# Nanobody substitutions against a Cytophagia thioesterase domain-containing protein

Target sequence: MNKTEHYDFLVKLFHSAPINKTIFVGSDMSLSDGEAKYELTVKEEFFHGGEAMHGAIYFKLLDDAAYFACATEVDDYFLVTKSYQIEFVRPVMGGKLTAKGKLLKADENGFLASSEILNEEGKVVGKGEGIFVKSRKPMPKLKD

Starting nanobody: EVQLVESGGGLVQAGGSLRLSCVASGITVSRNILAWYRQPPGNERDWVATIGRRTTGYADSVKGRFTVSRDNAKNTLYLQMNSLEPEDTATYYCWDLNTKIWGQGTLVTVSS

Here is the predicted structure of the unmutated complex.
Amino acid sequence: MNKTEHYDFLVKLFHSAPINKTIFVGSDMSLSDGEAKYELTVKEEFFHGGEAMHGAIYFKLLDDAAYFACATEVDDYFLVTKSYQIEFVRPVMGGKLTAKGKLLKADENGFLASSEILNEEGKVVGKGEGIFVKSRKPMPKLKD
Amino acid sequence: EVQLVESGGGLVQAGGSLRLSCVASGITVSRNILAWYRQPPGNERDWVATIGRRTTGYADSVKGRFTVSRDNAKNTLYLQMNSLEPEDTATYYCWDLNTKIWGQGTLVTVSS
């Protein structure tokens, strides 16, 4: 697969996920070499009882941005998240979020990637690093 | 059978340059994620550099001095080492991420 076909496939893979077609509908993913940008507008459904975005939503954005940054290097086997260490920096009560992922290295421990979420003011609201590994599952074949 | 064979090590004075080669068989260098590691005498093996399909990465201790590259026609991975320091003295290994196969290594000695 050439680079354009590979990144088009990865974007389709992202949008084919049931979670992105339902809970996270309106998600947007774009890719470059070892990098990913994941954009999402905050919905009230994302709030915990304290009227701010739930920590699980931070993880979803951070994990997918880092994951797809790593996926730009891989076209044979499905990657999975092995671990991710997260720092919650600022509460989020709305607006458009941009998560940026960056592949840092690939070594015997797997793929190390960082990601951060920026609010509309360009301030970091969450960040961290994760380790991603190839699973035994081949890359899926996509349908319409 | 997958094999990785390093060469090009030797004795070099501090400030000098050396190019290491890793000739691969049983894998295709252009398609694989490959890395250089080094093991200083009496120490553990350390990551040096990785060349992937899209990106390259370097350990902080070698960034700006070392360059990883490949020649697809020769199925060979290279490590260009410039501005060598005595702390770069080590046995250098190439490694393939998919097969997890190591080469046998090539010794680099940097004298002051």
């Amino acid at each position: 697969m050439n680079k354009t076909e590979h990144y088009d496939f990865l974007v389709k893979l992202f949008h084919s996920a049931p979670i992105n077609k339902t809970i996270f509908v309106g998600s947007d993913m774009s890719l470059s070499d070892g990098e990913a940008k994941y954009e999402l507008t905050v919905k009230e459904e994302f709030f915990h009882g304290g009227e701010a975005m739930h920590g699980a939503i931070y993880f979803k954005l951070l994990d997918d941005a880092a994951y797809f940054a790593c996926a730009t290097e891989v076209d044979d086997y499905f990657l999975v998240t092995k671990s991710y260490q997260i720092e919650f920096v600022r509460p989020v009560m709305g607006g458009k979020l941009t998560a940026k992922g960056k592949l840092l290295k690939a070594d015997e421990n797997g793929f190390l990637a960082s990601s951060e979420i920026l609010n509309e003011e360009g301030k970091v609201v969450g960040k961290g690093e994760g380790i991603f590994v190839k699973s035994r599952k081949p890359m899926p074949k996509l349908k319409d | 059978e997958v094999q990785l064979v390093e060469s090009g090590g030797g004795l070099v004075q501090a400030g000098g340059s050396l190019r290491l080669s890793c000739v691969a068989s049983g894998i295709t260098v252009s398609r694989n994620i490959l890395a250089w590691y080094r093991q200083p005498p009496g120490n553990e093996r350390d990551w040096v550099a990785t060349i992937g399909r899209r990106t390259t990465g370097y350990a902080d201790s070698v960034k700006g001095r070392f360059t990883v590259s490949r020649d697809n026609a020769k199925n060979t991975l290279y490590l260009q080492m410039n501005s060598l320091e005595p702390e770069d003295t080590a046995t250098y290994y190439c490694w393939d991420l998919n097969t997890k196969i190591w080469g046998q290594g090539t010794l680099v000695t940097v004298s002051s």

The site on this thioesterase domain-containing protein spans helix residues including Lys3, His6 and Glu73, strand residues Leu103 to Ala106, Phe111 and Lys134, and loops bearing Asp33, Asp75, Asp107 and Glu108. All structures and binding effects here are computed, not measured. Numbering is sequential along each chain, without an antibody scheme. Each round alters the parent, the best nanobody so far.

## The acidic patch and the surface around Phe111

Round 1 combines I33L, R53K and L97F. Ile33 (CDR1) and Leu97 (CDR3) rest against target Phe111, while Arg53 (CDR2) forms a salt bridge with target Asp75 and a backbone hydrogen bond to Glu73. The set is a predicted loss for binding. No reliable pose emerges, and no single substitution can be blamed.

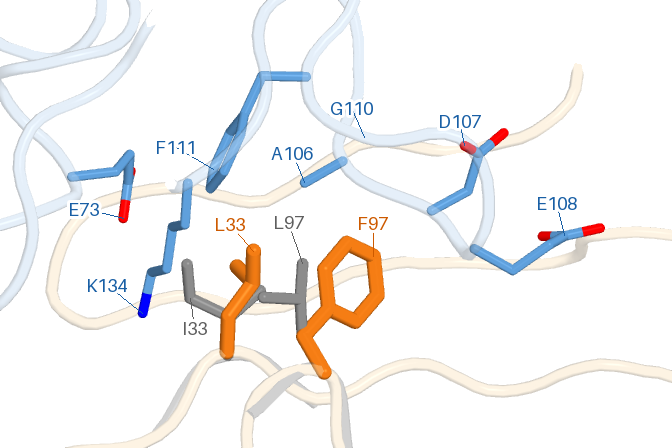
L97F and I33L overlaid on the parent's pose near target Phe111, with old side chains gray, new ones orange and target residues blue. Only one of the repeated predictions is pictured each time, with dashes for its possible hydrogen bonds; only those that persist from model to model count as bonds in the text.

Round 2 makes T55K in CDR2, where threonine touches target Asp33 and hydrogen-bonds to Glu73. The variant's predicted affinity rises above the parent's, and it becomes the new parent. Lysine keeps the backbone bond to Glu73 and reaches the target's Leu103 backbone, while binder Arg54 gains target Thr72 and binder Leu97 gains target Ala106. These contacts may outweigh repulsion from nearby target Lys102.

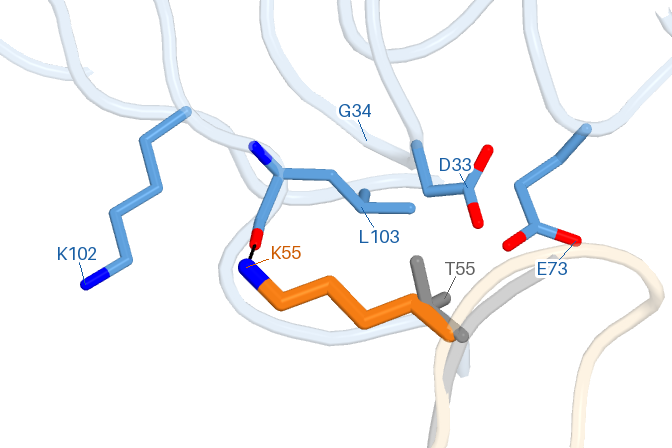
T55K with target Asp33, Glu73, Lys102 and Leu103.

Round 3 tries W95K in CDR3, where tryptophan lies against target Asp107 and Glu108. Grafting it onto the parent greatly loosens the modelled grip, leaving no dependable pose. Despite the acidic neighbors, a positive charge apparently cannot replace the broad ring.

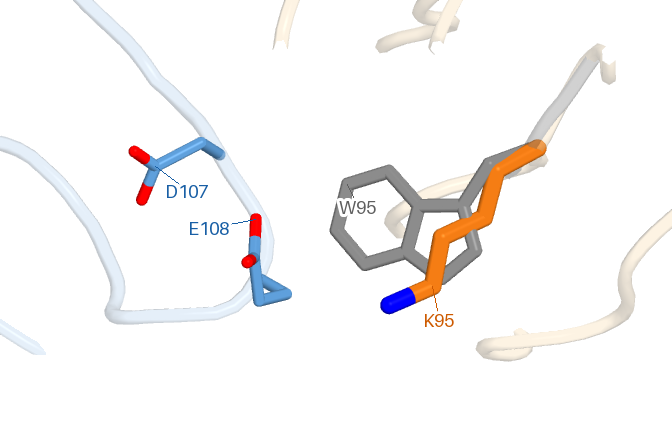
W95K overlaid on the parent's pose beside target Asp107 and Glu108.

Round 4 brings N32H, K55N and L97A. Asn32 (CDR1) has no steady partner, Lys55 bonds to target Glu73 and Leu103, and Leu97 touches target Ala106 and Phe111. Together they are a large predicted loss. The complex is too uncertain to read, though alanine plausibly leaves a gap at 97.

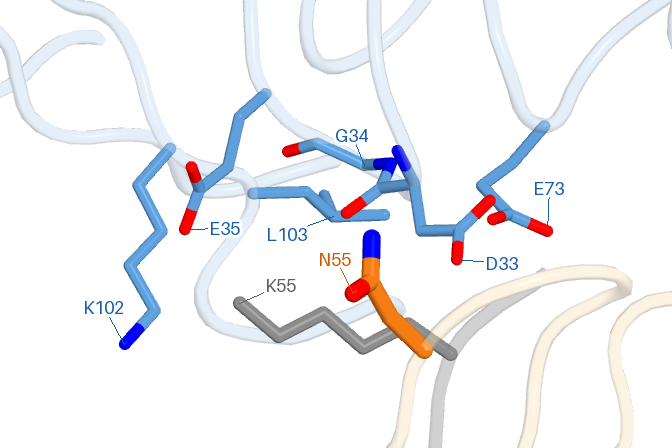
K55N with target Asp33, Glu73 and Leu103.

Round 5 tests W95F, again replacing the ring against target Asp107 and Glu108. Predicted affinity sinks far below the parent's, with no trustworthy pose. Aromatic character alone seems insufficient, so tryptophan's size or shape may matter.

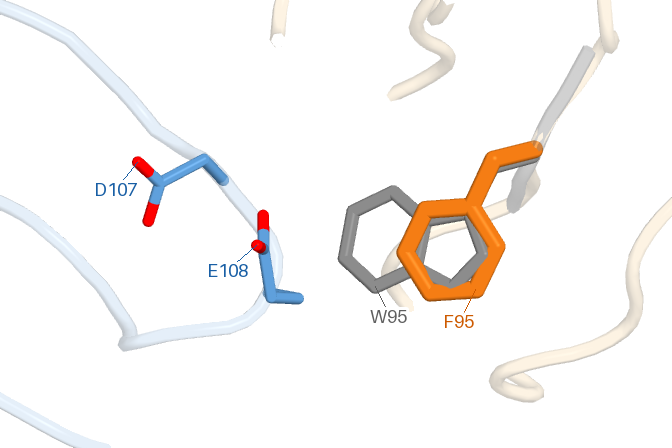
W95F overlaid on the parent's pose beside target Asp107 and Glu108.

Round 6 makes R53Q at the arginine paired with target Asp75. This sharply weakens the modelled grip, and the binder finds no convincing placement. Neutral glutamine cannot form the salt bridge, which is the likely cost.

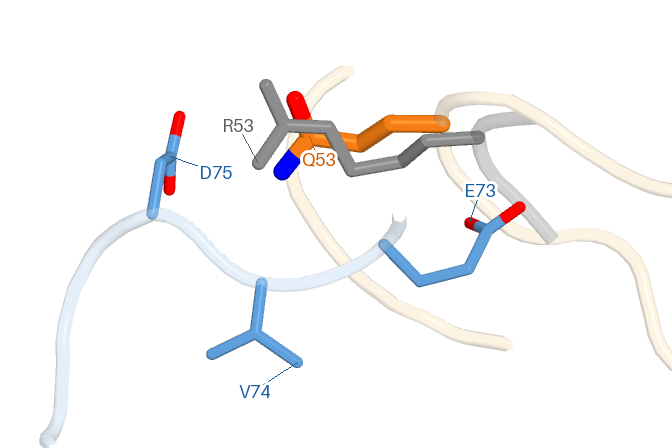
R53Q with target Glu73, Val74 and Asp75.

Round 7 combines I33F, R53L and R54L. Ile33 touches target Phe111 and Arg53 pairs with target Asp75; Arg54 (CDR2) lies against target Lys3 and Asp33 and hydrogen-bonds to His6, Thr72 and Glu73. The trio is a heavy predicted loss, without a credible pose. Losing the charge at 53 could suffice, so the other substitutions cannot be judged.

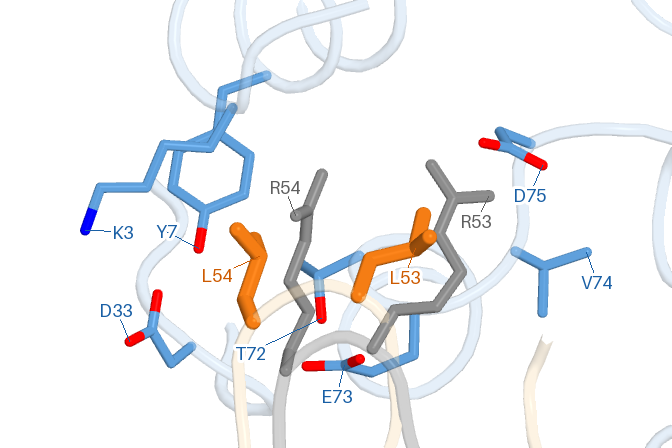
R54L and R53L with target Lys3, Glu73 and Asp75.

Round 8 introduces R54P, where arginine bonds to target His6, Thr72 and Glu73. Expected affinity falls far below the parent's, and the pose is unresolved. Proline lacks a backbone NH and restricts the loop, which may break the backbone bond to Glu73.

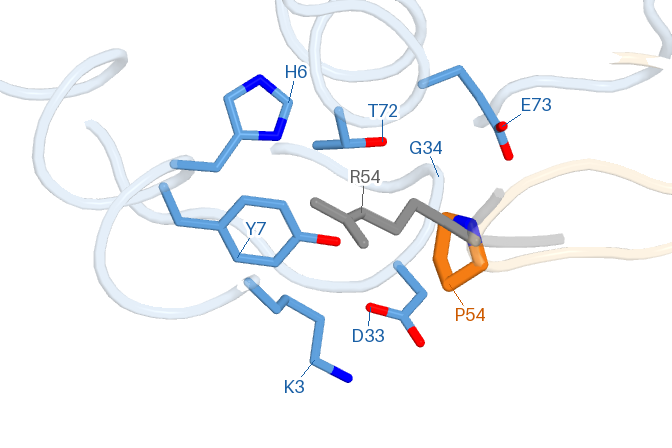
R54P overlaid on the parent's pose near target His6, Thr72 and Glu73.

## Around target Ala106 and its neighbors

Round 9 joins T50M, G52R and L97K. In CDR2, Thr50 hydrogen-bonds to the target's Ala106 backbone and Gly52 only grazes Glu73; Leu97 covers target Ala106 and Phe111. Adding all three greatly loosens the predicted grip. No reliable pose shows why, though a lost hydroxyl, crowding or a charge against Phe111 could each contribute.

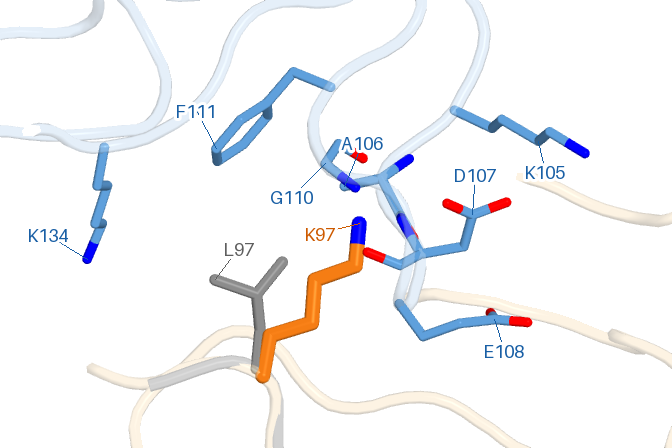
L97K overlaid on the parent's pose near target Ala106 and Phe111.

Round 10 combines G52H, R54Y and N98R. Gly52 brushes target Glu73, Arg54 bonds to target His6, Thr72 and Glu73, and Asn98 (CDR3) hydrogen-bonds to target Lys134. The result is a large computed loss with an uncertain pose. Arginine might repel Lys134 or histidine crowd the loop, but no effect is isolated.

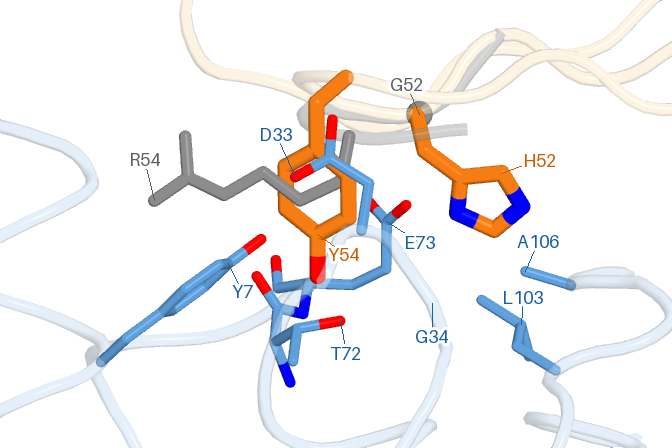
R54Y and G52H overlaid on the parent's pose near target Tyr7, Thr72 and Glu73.

Round 11 makes T50D at the threonine bonded to target Ala106. Modelled affinity drops far below the parent's, with no settled pose. Aspartate cannot normally donate a hydrogen bond as threonine does, and burying its charge is probably costly.

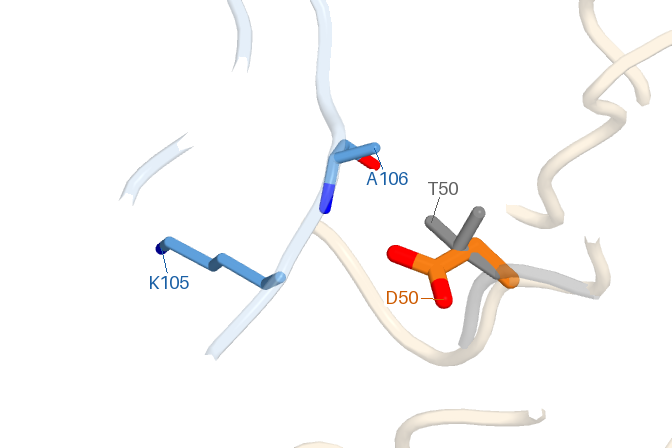
T50D overlaid on the parent's pose beside target Lys105 and Ala106.

Round 12 tests L97A alone, shortening the side chain against target Ala106 and Phe111. The predicted grip weakens greatly and no firm pose remains. Lost hydrophobic contact is the likely reason, and could by itself account for round 4.

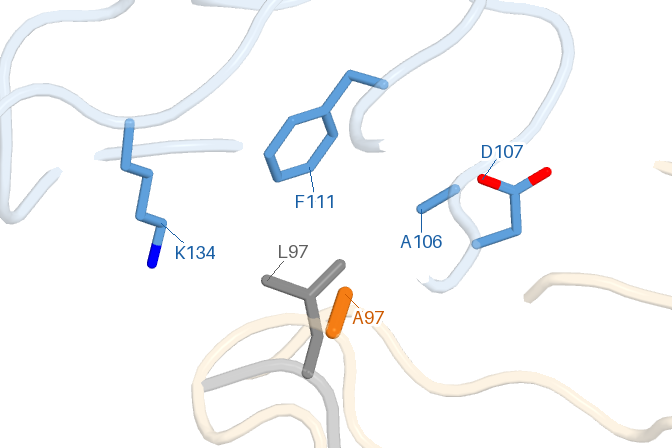
L97A with target Ala106, Phe111 and Lys134.

Round 13 makes G57L in CDR2, where glycine has no steady target contact. It is a large predicted gain and joins the parent. Leucine lies along target Leu103, Leu104 and Lys105, probably burying strand surface that glycine leaves uncovered. The gain comes even though binder Lys55 loses its bond to Leu103 and binder Leu97 leaves target Ala106.

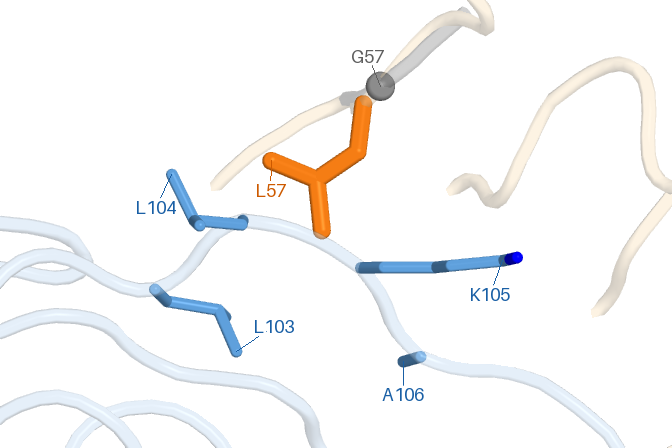
G57L with target Leu103, Leu104 and Lys105.

## The target helices and the interface margins

Round 14 combines G52V, R53K and R54Y. Gly52 skims target Glu73, Arg53 pairs with target Asp75, and Arg54 contacts target Lys3, His6, Asp33, Thr72 and Glu73. Predicted affinity rises above the parent's, and all three carry forward.

Val52 rests on Glu73, Lys53 keeps the salt bridge, and Tyr54 spreads over Lys3, His6, Tyr7, Thr72 and Glu73, retaining hydrogen bonds to His6 and Glu73. Binder Trp47 also gains a bond to the target's Ala106 backbone, and binder Leu97 reaches target Lys134. Closer packing may explain the gain, but credit belongs to the set. R53K and R54Y both appeared in earlier losing combinations, so their value depends on context or was masked there.

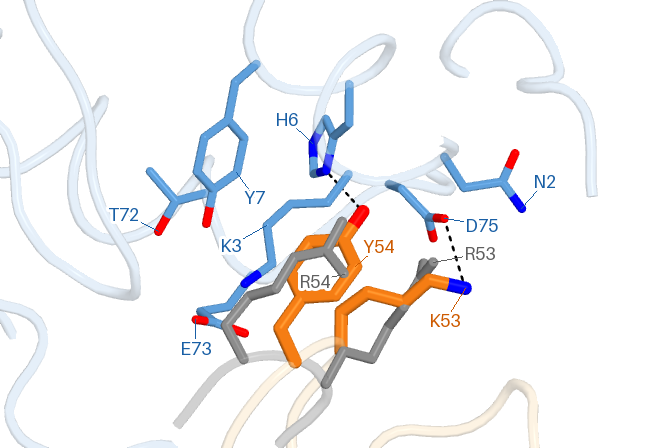
R54Y and R53K with target His6, Tyr7, Glu73 and Asp75.

Round 15 brings I33V, L57G and W95Y. Ile33 touches target Phe111, Leu57 covers target Leu103 to Lys105, and Trp95 meets target Asp107 and Glu108. Together they greatly loosen the modelled grip, leaving the pose in doubt. All three shrink a contact residue, and undoing G57L probably contributes.

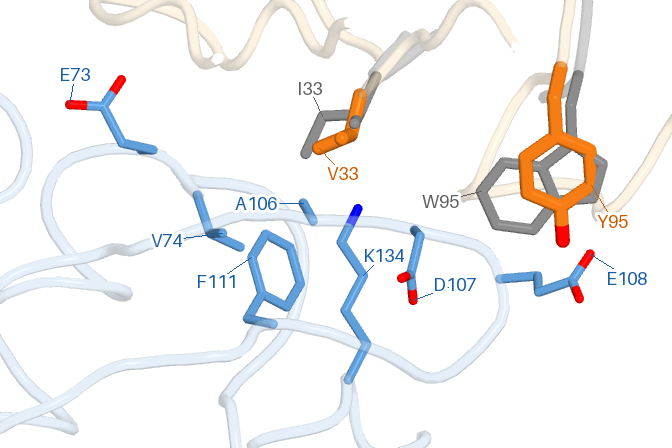
I33V and W95Y with target Asp107, Glu108 and Phe111.

Round 16 combines K53N, Y54E and N98D. Lys53 pairs with target Asp75, Tyr54 covers the target helices around His6, and Asn98 bonds to target Lys134. This is a large predicted loss. Asn53 hydrogen-bonds to Glu73 but lacks the salt bridge, and Glu54 only grazes target Lys3. Asp98 forms a salt bridge with Lys134 but sits near target Asp76. The lost CDR2 contacts seem to outweigh the new charge pair.

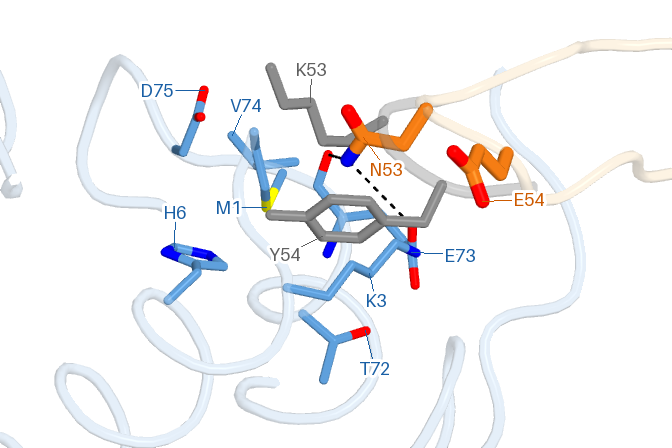
Y54E and K53N with target Lys3, His6, Glu73 and Asp75.

Round 17 makes R31T in CDR1, where arginine has no steady partner. Predicted affinity stays about level, and the parent is kept. Threonine makes no lasting contact either, suggesting that this position lies outside the interface.

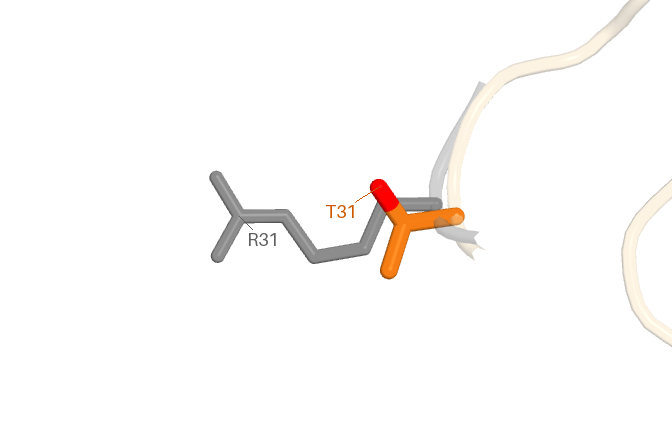
R31T, with no target residue close enough to draw.

Round 18 combines Y54Q, K55L and L97D. Tyr54 covers the target helices, Lys55 now bonds to target Asp33 and Glu73 through backbone atoms, and Leu97 touches target Phe111 and Lys134. Grafting these onto the parent greatly weakens the predicted grip, with no reliable pose. Losing the ring, removing a positive charge near acidic residues and placing a carboxylate against Phe111 could all contribute.

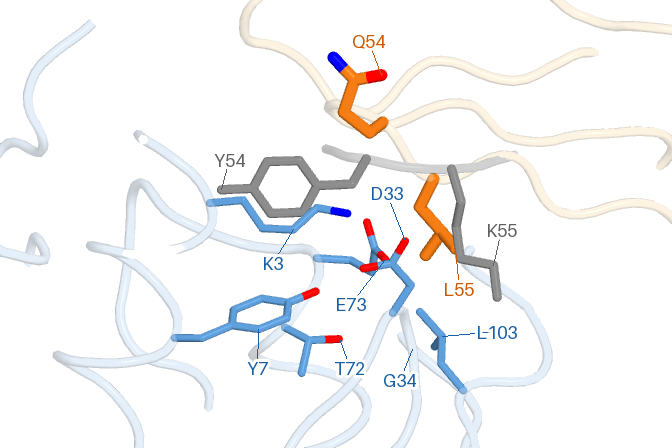
Y54Q and K55L overlaid on the parent's pose near target Tyr7, Asp33 and Glu73.

## What the target favors

The best design comes from round 14 and carries G52V, R53K, R54Y, T55K and G57L. It is predicted to bind far better than the starting nanobody, with a confidently modelled interface.

Final nanobody: EVQLVESGGGLVQAGGSLRLSCVASGITVSRNILAWYRQPPGNERDWVATIVKYKTLYADSVKGRFTVSRDNAKNTLYLQMNSLEPEDTATYYCWDLNTKIWGQGTLVTVSS

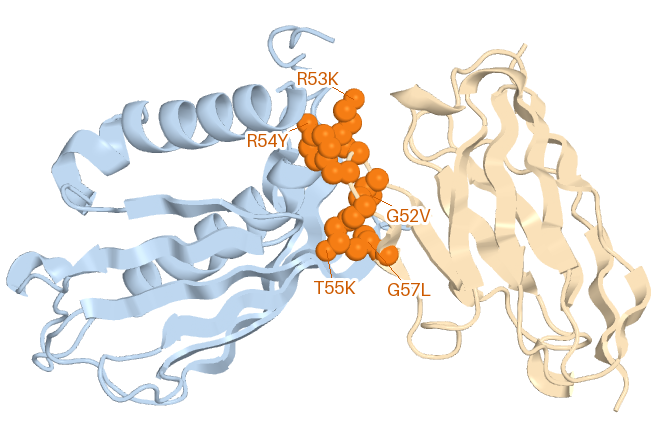
The whole final complex, with the target pale blue, the binder pale orange and side chains that differ from the start as orange spheres.

The predictions favor an interface led by CDR2: a positive side chain at 53 for target Asp75, lysine at 55 beside target Asp33 and Glu73, and leucine at 57 on the target's Leu103 to Lys105 strand. Binder residues 53 to 55 all hold Glu73 through their backbones. Position 54 suits a large hydrogen-bonding side chain that reaches target His6, with tyrosine favored in company with Val52 and Lys53.

Elsewhere, they favor keeping Thr50 for the target's Ala106 backbone, Trp95 against target Asp107 and Glu108, and Leu97 on target Phe111. Binder Ile33, Asn98 and framework Tyr37 and Trp47 also make contacts, but none is tested alone.

The predictions argue against neutralizing 53, placing proline at 54 or aspartate at 50, and shrinking 95 or 97. An opposite charge nearby does not appear to justify giving up close packing.